Substitutions in a minibinder against a gammaproteobacterial protein

The site combines hydrophobic side chains from helices and strands with a border of charged residues and exposed backbone. A binder has to cover the nonpolar surface without leaving the polar groups beside it short of partners. The target is a type I restriction enzyme R protein N-terminal domain-containing protein from Gammaproteobacteria, and the binder is a helical minibinder of 86 residues.

Target sequence: MNAVGNKVFQALTRFLKQDLDLLEIDANERTITHRVAIYLQELFPEMDVDCEYNRDDHDPKEMYLPGGEGDAYDTDAQTVYPDIIVHRRKTGENLLVMEFKKTSSRVDDKKDFMKLHEFKTQLRYQYAIFVEFDVGFSSIGISRVEWVNA

Starting binder sequence: MYEKKEILKLARELIKEAEKEGNRELFELMKERFEKVENVDDYDEFKEVAEEMIDTFENHPDLFVDNPELLQAVFRLLRALFIVLN

A model of the two together, with the target as the first chain:
């Protein structure tokens, strides 16, 4: 954890130092994800840092997500799109998965934590972290940072 | 003055958590930083001391990154620090 955790901290701090204005304007989550992914790629030059990537090896990344959003869930696997991953493409080397959320989002974060848990257990990601960003004029920054244990 | 009060509050919370976790190195570093913030009255000097506190975190992530309570407390303090520097 220490080496991966250090790099995640460095990427997030660099984001706050350089891109705080994106939080102030409540920028699209993909914009925030893109900036953090740039910093992560610099810190993991030997890995592939991808946003919303849906492949595991050569096949789509799919997970069983029981108890879906109020619908009766389907037992079939679902294609998933993690906000950021650090991995080696075309291999089973899955190092880090990140899920981002803005405080302006009306979507419950329970599903974000469920996804992170399943990334660790089903797709065997070594590290999983949830990050919540404060957005808007009156409060900006990172309000939550939580490693997911599974 | 308001920013100083908030930073001291959050730094005190981090110091308390570091002590609780037995993290002596982080505890001592933060006590030193807390004292500098506490004793500064000039706004330009205050911003300089705030930058030094951020640098402390950037230079020592291994002291807190693996501990969920410490990491959360650090980000709460960083939030307040970056507001000062913006």
């Amino acid at each position: 954890m220490n080496a991966v955790g250090n790099k995640v901290f460095q990427a997030l701090t660099r984001f706050l130092k350089q891109d705080l204005d994106l939080l102030e304007i409540d920028a699209n989550e993909r914009t925030i994800t893109h900036r953090v992914a740039i910093y992560l790629q610099e810190l993991f030059p030997e890995m592939d840092v991808d946003c919303e990537y849906n492949r595991d090896d050569h096949d789509p990344k799919e997970m069983y997500l029981p108890g879906g959003e109020g619908d009766a869930y389907d037992t079939d696997a679902q294609t998933v799109y993690p906000d950021i991953i650090v991995h080696r493409r075309k291999t089973g080397e899955n190092l880090l998965v990140m899920e981002f959320k803005k405080t302006s989002s009306r979507v419950d974060d329970k599903k974000d934590f469920m996804k992170l848990h399943e990334f660790k257990t089903q797709l065997r990601y070594q590290y999983a972290i949830f990050v919540e960003f404060d957005v808007g004029f009156s409060s900006i920054g990172i309000s939550r940072v939580e490693w997911v244990n599974a | 003055m308001y920013e100083k009060k908030e930073i001291l509050k959050l730094a005190r919370e981090l110091i308390k958590e570091a002590e609780k976790e037995g993290n002596r190195e982080l505890f001592e570093l933060m006590k030193e930083r807390f004292e500098k913030v506490e004793n500064v009255d000039d706004y330009d000097e205050f911003k300089e001391v705030a930058e030094e506190m951020i640098d402390t975190f950037e230079n020592h992530p291994d002291l807190f990154v693996d501990n969920p309570e410490l990491l959360q407390a650090v980000f709460r303090l960083l939030r307040a620090l970056f507001i000062v520097l913006n």

All structures here are predictions, and each outcome is computed from the modelled interface rather than measured. Every substitution is in the binder. Each mutant is built on, and compared with, the best design so far, called the baseline.

Mutant 1. E6H leaves predicted binding essentially unchanged. Position 6 lies in the binder's first helix, where neither glutamate nor histidine makes a lasting contact with the target. The starting design remains the baseline.

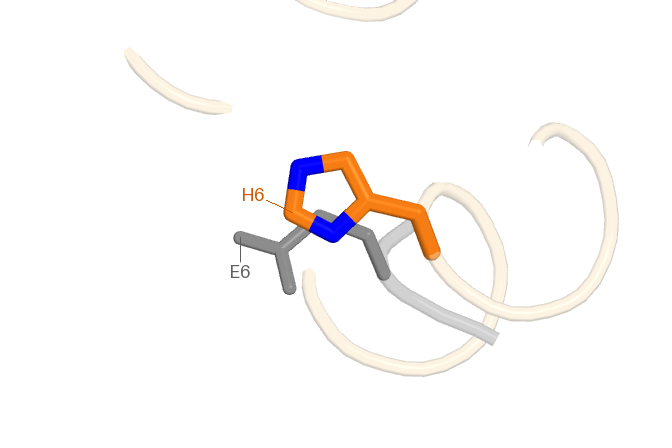
E6H, with no target residue near enough to draw; close-ups show the old side chain in gray, the new one in orange and target residues in blue. Each close-up shows one of several predicted models, with close polar atoms joined by dashes; some don't hold up in repeat predictions, and the text doesn't count them.

Mutant 2. With P61A, the binder is predicted to bind more tightly. Pro61, in the third helix, lies against the target's Asn6 and Phe9, while alanine keeps only the Phe9 contact. Alanine restores the backbone NH that proline lacks, so the gain may come from a more regular helix. This mutant becomes the baseline.

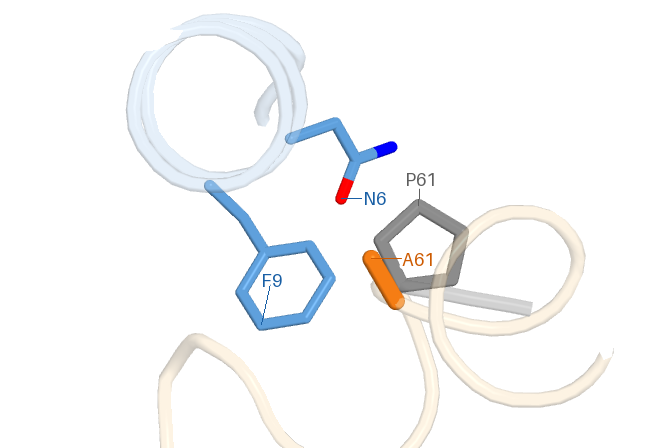
P61A beside the target's Asn6 and Phe9.

Mutant 3. The predicted effect of R79H is negative. Arg79, in the fourth helix, forms a salt bridge with the target's Asp134 and a hydrogen bond with Ser139. Histidine gives up both, keeps the packing on Ile140 and Gly141, and adds contact with Leu20 and a hydrogen bond to the Ile140 backbone. The shorter, mostly neutral side chain seems a poor substitute for arginine's reach and charge, and it is not kept.

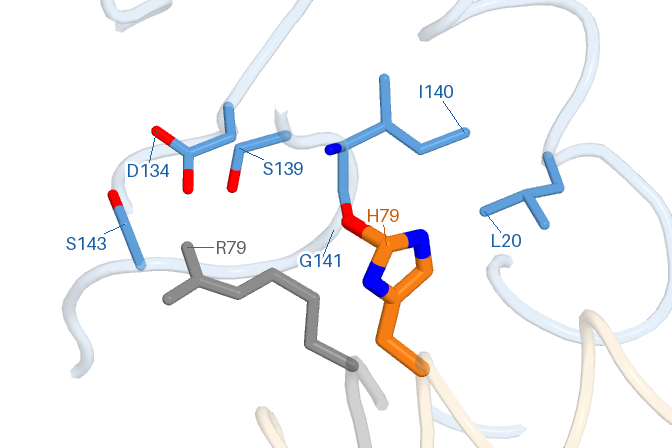
R79H among the target's Leu20, Asp134, Ser139, Ile140, Gly141 and Ser143.

Mutant 4. The V65I mutant is predicted to bind more weakly. Val65, in the loop before the fourth helix, rests on the target's Gly5 and hydrogen bonds through its backbone to Trp147. Isoleucine retains both and also reaches Phe9, but the binder's Glu58 loses its salt bridge to the target's Lys17. The extra bulk may shift the binder slightly, though the contacts give no clear cause. Valine stays.

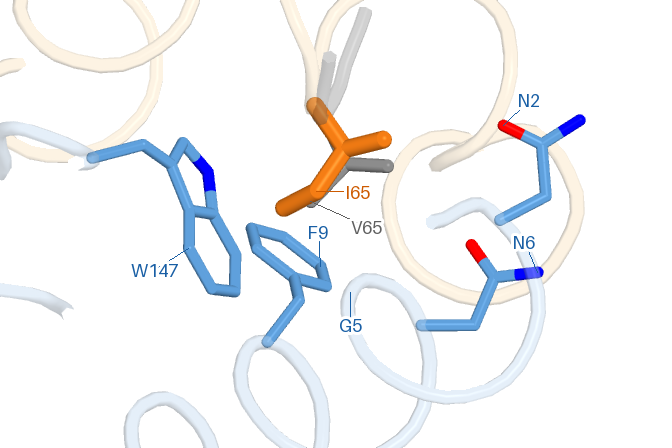
V65I with the target's Asn2, Gly5, Asn6, Phe9 and Trp147.

Mutant 5. For L71M, the predicted effect is positive. Both residues pack from the fourth helix against the target's Val145, and the differences appear around them. The binder's Gln72 now meets the target's Arg144, Leu78 meets Thr13, and Arg79 bonds to the Ile140 backbone. In exchange, the binder's Glu58 leaves Thr13 and Lys17, and Gln72 releases the Ser143 backbone. Flexible, unbranched methionine may let the helix settle better against the target. It joins Ala61 in the baseline.

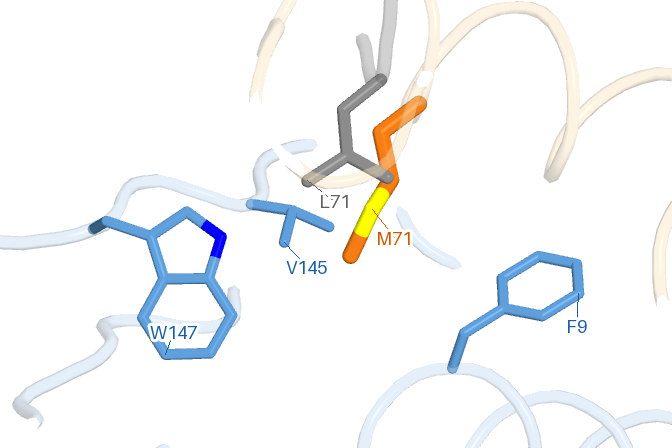
L71M near the target's Phe9, Val145 and Trp147.

Mutant 6. D62Q is predicted to bind much more weakly. The backbone of Asp62, in the third helix, hydrogen bonds to the target's Asn6, whereas Gln62 only grazes that residue. The binder's Gln72 also loses its packing on the target's Arg144 and its bond to the Val145 backbone. Aspartate may help hold a local geometry on which these contacts depend, and it is retained.

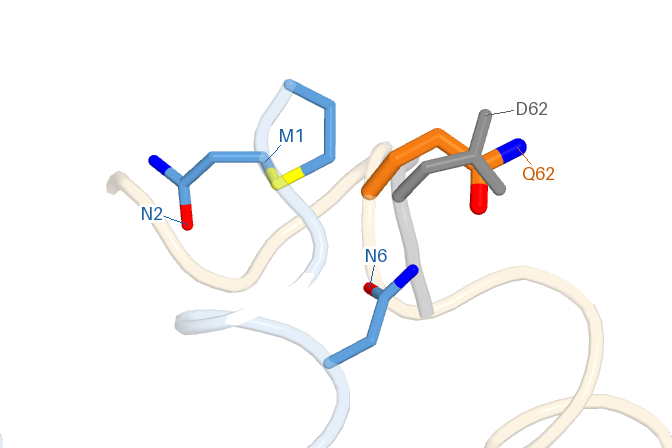
D62Q next to the target's Met1, Asn2 and Asn6.

Mutant 7. M30I has a negative predicted effect and is dropped. Neither residue at this second-helix position stays in contact with the target, so the interface offers no explanation. A β-branched side chain might disturb the binder's own helix packing.

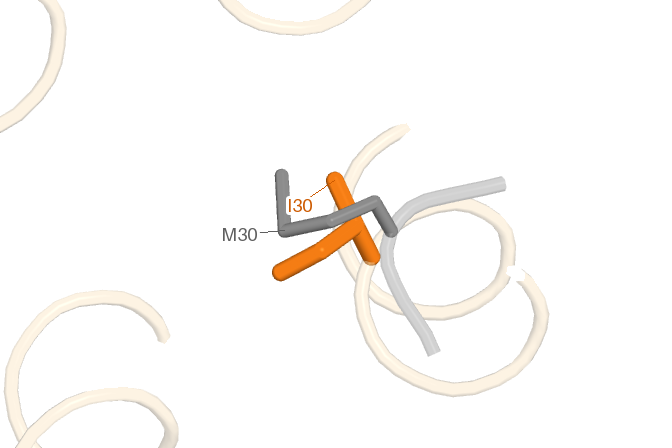
M30I, with no target residue close enough to be shown.

Mutant 8. Predicted binding is far weaker with F75H+F82L, both in the fourth helix. Phe75 spans the target's Phe9, Leu12, Leu16, Ile142 and Val145, of which the smaller, more polar histidine keeps only Phe9 and Ile142. Leu82 holds the target's Leu16 and Lys17 but lacks Phe82's contact with Thr13. Poorer coverage of the hydrophobic surface is the likely cause, although the two effects cannot be separated. Both phenylalanines stay.

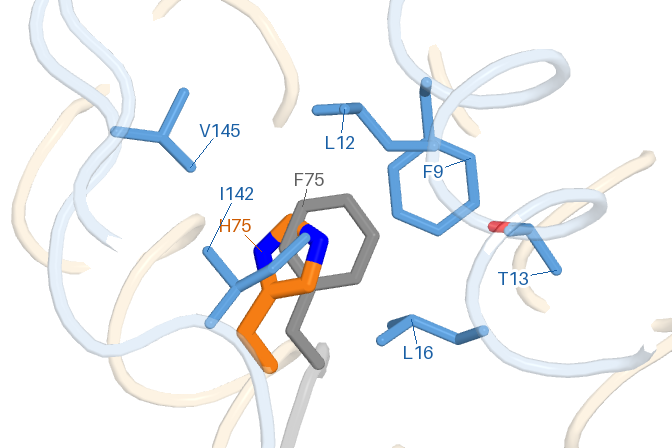
F75H among the target's Phe9, Leu12, Thr13, Leu16, Ile142 and Val145.

Mutant 9. N86R makes no appreciable difference to predicted binding. The binder's C-terminal asparagine only brushes the target's Lys17, while arginine forms a salt bridge with Glu24. An exposed ion pair at a chain end may earn little once lost hydration and mobility are paid for. The baseline keeps Asn86.

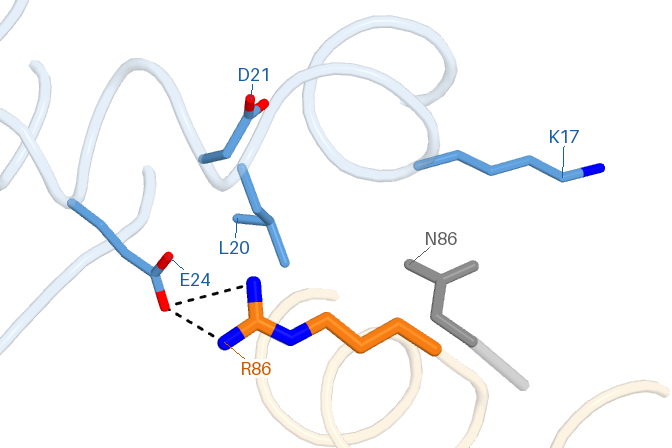
N86R near the target's Lys17, Leu20, Asp21 and Glu24.

Mutant 10. The predicted effect of Q72E is neutral. Like glutamine, glutamate at this fourth-helix position packs on the target's Arg144 and hydrogen bonds to the Val145 backbone. It adds contact with Ser143 but places a negative charge near Glu146, and these effects may cancel. Gln72 remains.

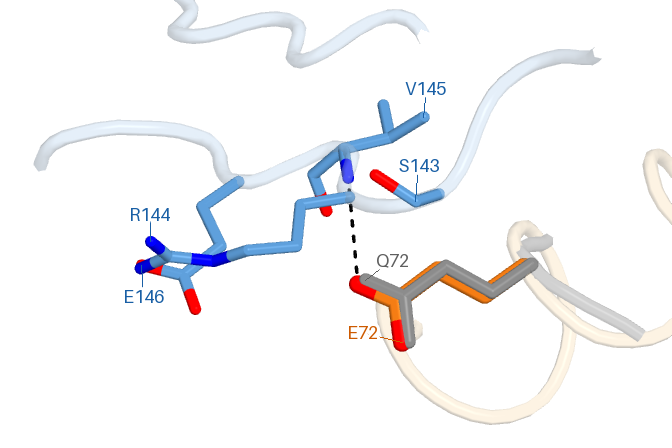
Q72E alongside the target's Ser143, Arg144, Val145 and Glu146.

Mutant 11. With F64Y+M71F, the binder is predicted to bind much more weakly. Tyr64, in the third helix, keeps phenylalanine's contact with the target's Phe9, and Phe71 touches Phe9 as well as Val145. However, the binder's Phe57 and Val74 lose Phe9, and its Leu78 loses Thr13. The added hydroxyl, the new ring or both may crowd this closely packed cluster. Neither is kept.

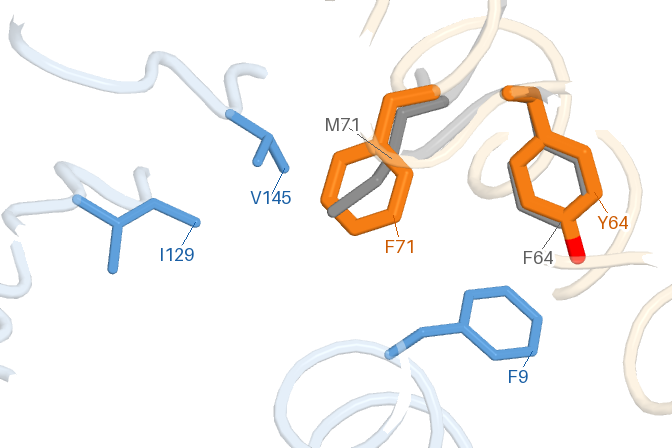
M71F and F64Y with the target's Phe9, Ile129 and Val145.

Mutant 12. F57L is predicted to bind about as tightly as the baseline. Phe57, in the third helix, packs against the target's Phe9, which leucine scarcely reaches. This contact appears dispensable, perhaps because other binder residues still surround Phe9. The baseline is unchanged.

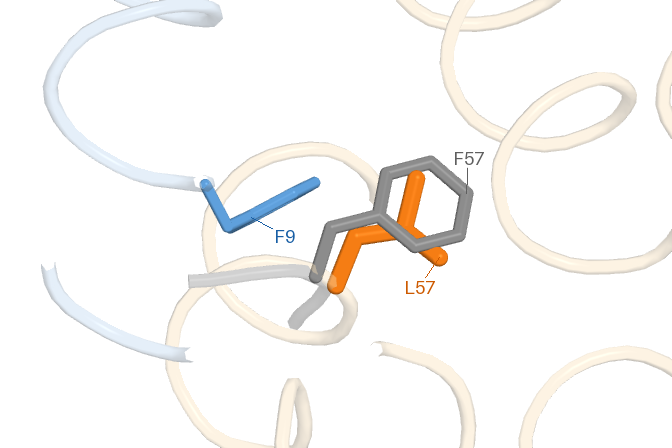
F57L beside the target's Phe9.

Mutant 13. For D62L, the predicted effect is negative. Leucine packs on the target's Asn2, but the backbone hydrogen bond to Asn6 disappears, as does the bond from the binder's Gln72 to the target's Val145 backbone. The same bonds are lost with D62Q, which supports a role for aspartate in positioning the binder. Asp62 stays.

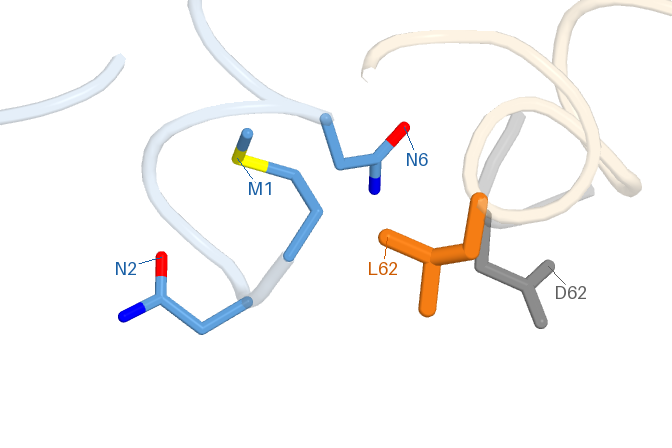
D62L next to the target's Met1, Asn2 and Asn6.

Mutant 14. P68A+N86R is predicted to bind more tightly. Arg86 again pairs with the target's Glu24, and the binder's Arg79 gains packing on Gly141. Early in the fourth helix, Pro68 only skims the target's Val145 and Glu146, and Ala68 skims Val145 alone. Since N86R by itself is neutral on the same baseline, the gain appears to need P68A, either alone or together with the arginine. Removing the proline ring may ease the helix's fit. Both substitutions enter the baseline.

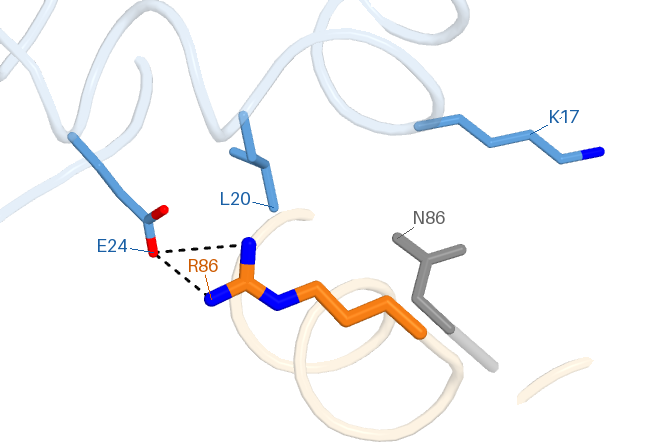
N86R with the target's Lys17, Leu20 and Glu24.

Mutant 15. With A68S, predicted binding stays about level. Whereas alanine has only marginal contact with the target's Val145, serine packs on Glu146 and hydrogen bonds to the Trp147 backbone. The new bond may simply replace one to water. Either small residue seems acceptable, and Ala68 remains.

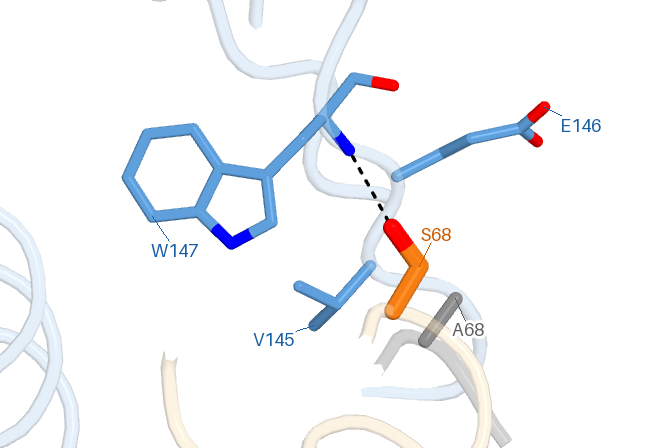
A68S beside the target's Val145, Glu146 and Trp147.

Mutant 16. The L78M+I83L mutant is predicted to bind more weakly. In the fourth helix, Met78 preserves leucine's contacts with the target's Phe9 and Thr13, while Leu83 trades a glancing contact with Leu20 for packing on Ile140. The binder's Glu58 gains bonds to the target's Gln10 and Lys17, but Arg79 loses Gly141 and Phe82 loses Thr13. The helix may sit less well, through either substitution, and the pair is discarded.

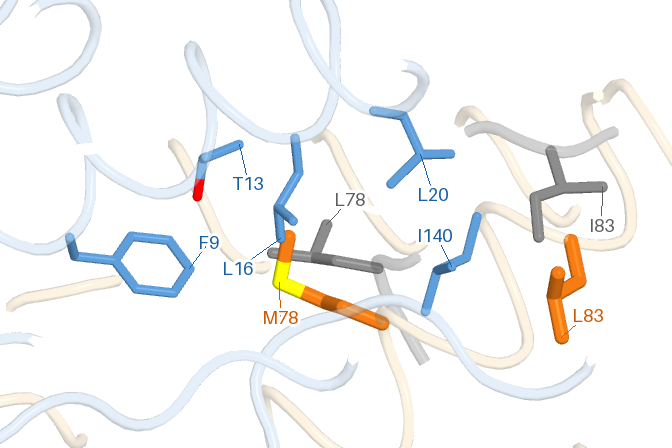
L78M and I83L with the target's Phe9, Thr13, Leu16, Leu20 and Ile140.

Mutant 17. E58P has little predicted effect. Glu58, in the third helix, packs on the target's Thr13. Proline only grazes Asn6 and Phe9, and the binder's Ala61 loses its Phe9 contact. These contacts seem to contribute little, and the baseline keeps glutamate.

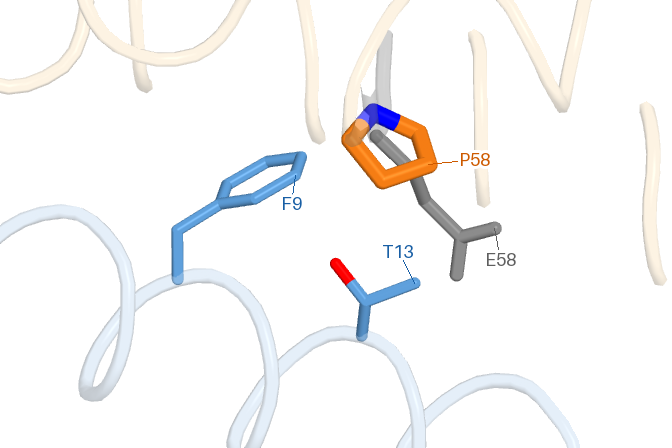
E58P near the target's Phe9 and Thr13.

Mutant 18. The predicted effect of D62R+M71L is negative. Arg62 lacks the backbone bond to the target's Asn6 and finds no stable partner. Leu71 still packs on Val145, but the binder's Gln72 loses the target's Arg144 and Arg79 loses its bond to the Ile140 backbone, both of which arrived with L71M. Earlier mutants suggest that either substitution could contribute, and neither is adopted.

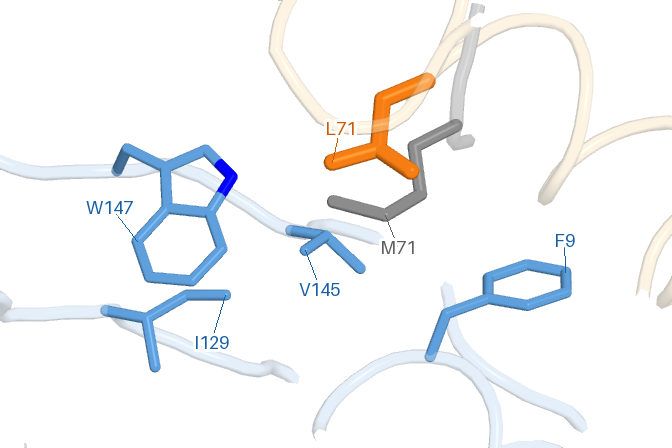
M71L near the target's Phe9, Ile129, Val145 and Trp147.

The best design is mutant 14, which carries P61A+P68A+L71M+N86R relative to the start. It is predicted to bind much more tightly than the starting binder, and its interface is modelled with confidence.

Final binder sequence: MYEKKEILKLARELIKEAEKEGNRELFELMKERFEKVENVDDYDEFKEVAEEMIDTFENHADLFVDNAELMQAVFRLLRALFIVLR

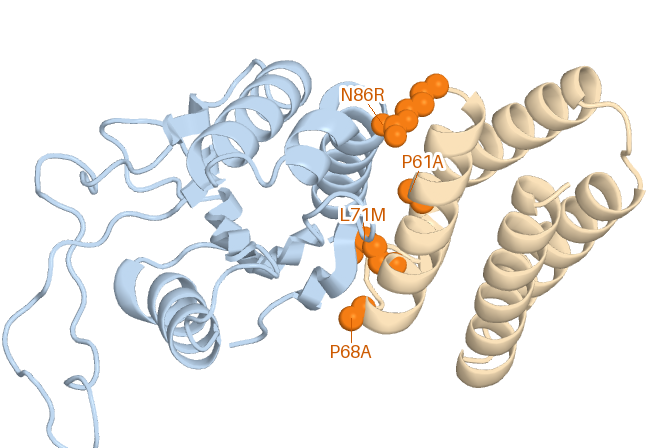
The final complex, with the target in pale blue, the binder in pale orange and the side chains that differ from the start as orange spheres.

Against this target, the predictions favor close hydrophobic packing around its Phe9 and across its Leu12, Leu16, Ile142 and Val145. The binder's Phe75 spans that surface, supported by Phe64, Val74, Leu78 and Phe82. Flexible methionine is preferred at binder position 71, valine over isoleucine at 65, alanine over proline at 61, and apparently a small residue at 68.

At the polar border, the predictions favor aspartate at binder position 62 and arginine over histidine at 79. They also favor preserving the hydrogen bonds from the binder's Asp62 backbone to the target's Asn6, and from Gln72 to the Val145 backbone. Binder positions 57, 58, 72 and 86 tolerate the alternatives tried. The changes to avoid are replacing Asp62, shrinking Phe75 and Phe82 together, and adding bulk around the target's Phe9. An extra salt bridge or hydrogen bond at the rim is not enough by itself to tighten predicted binding.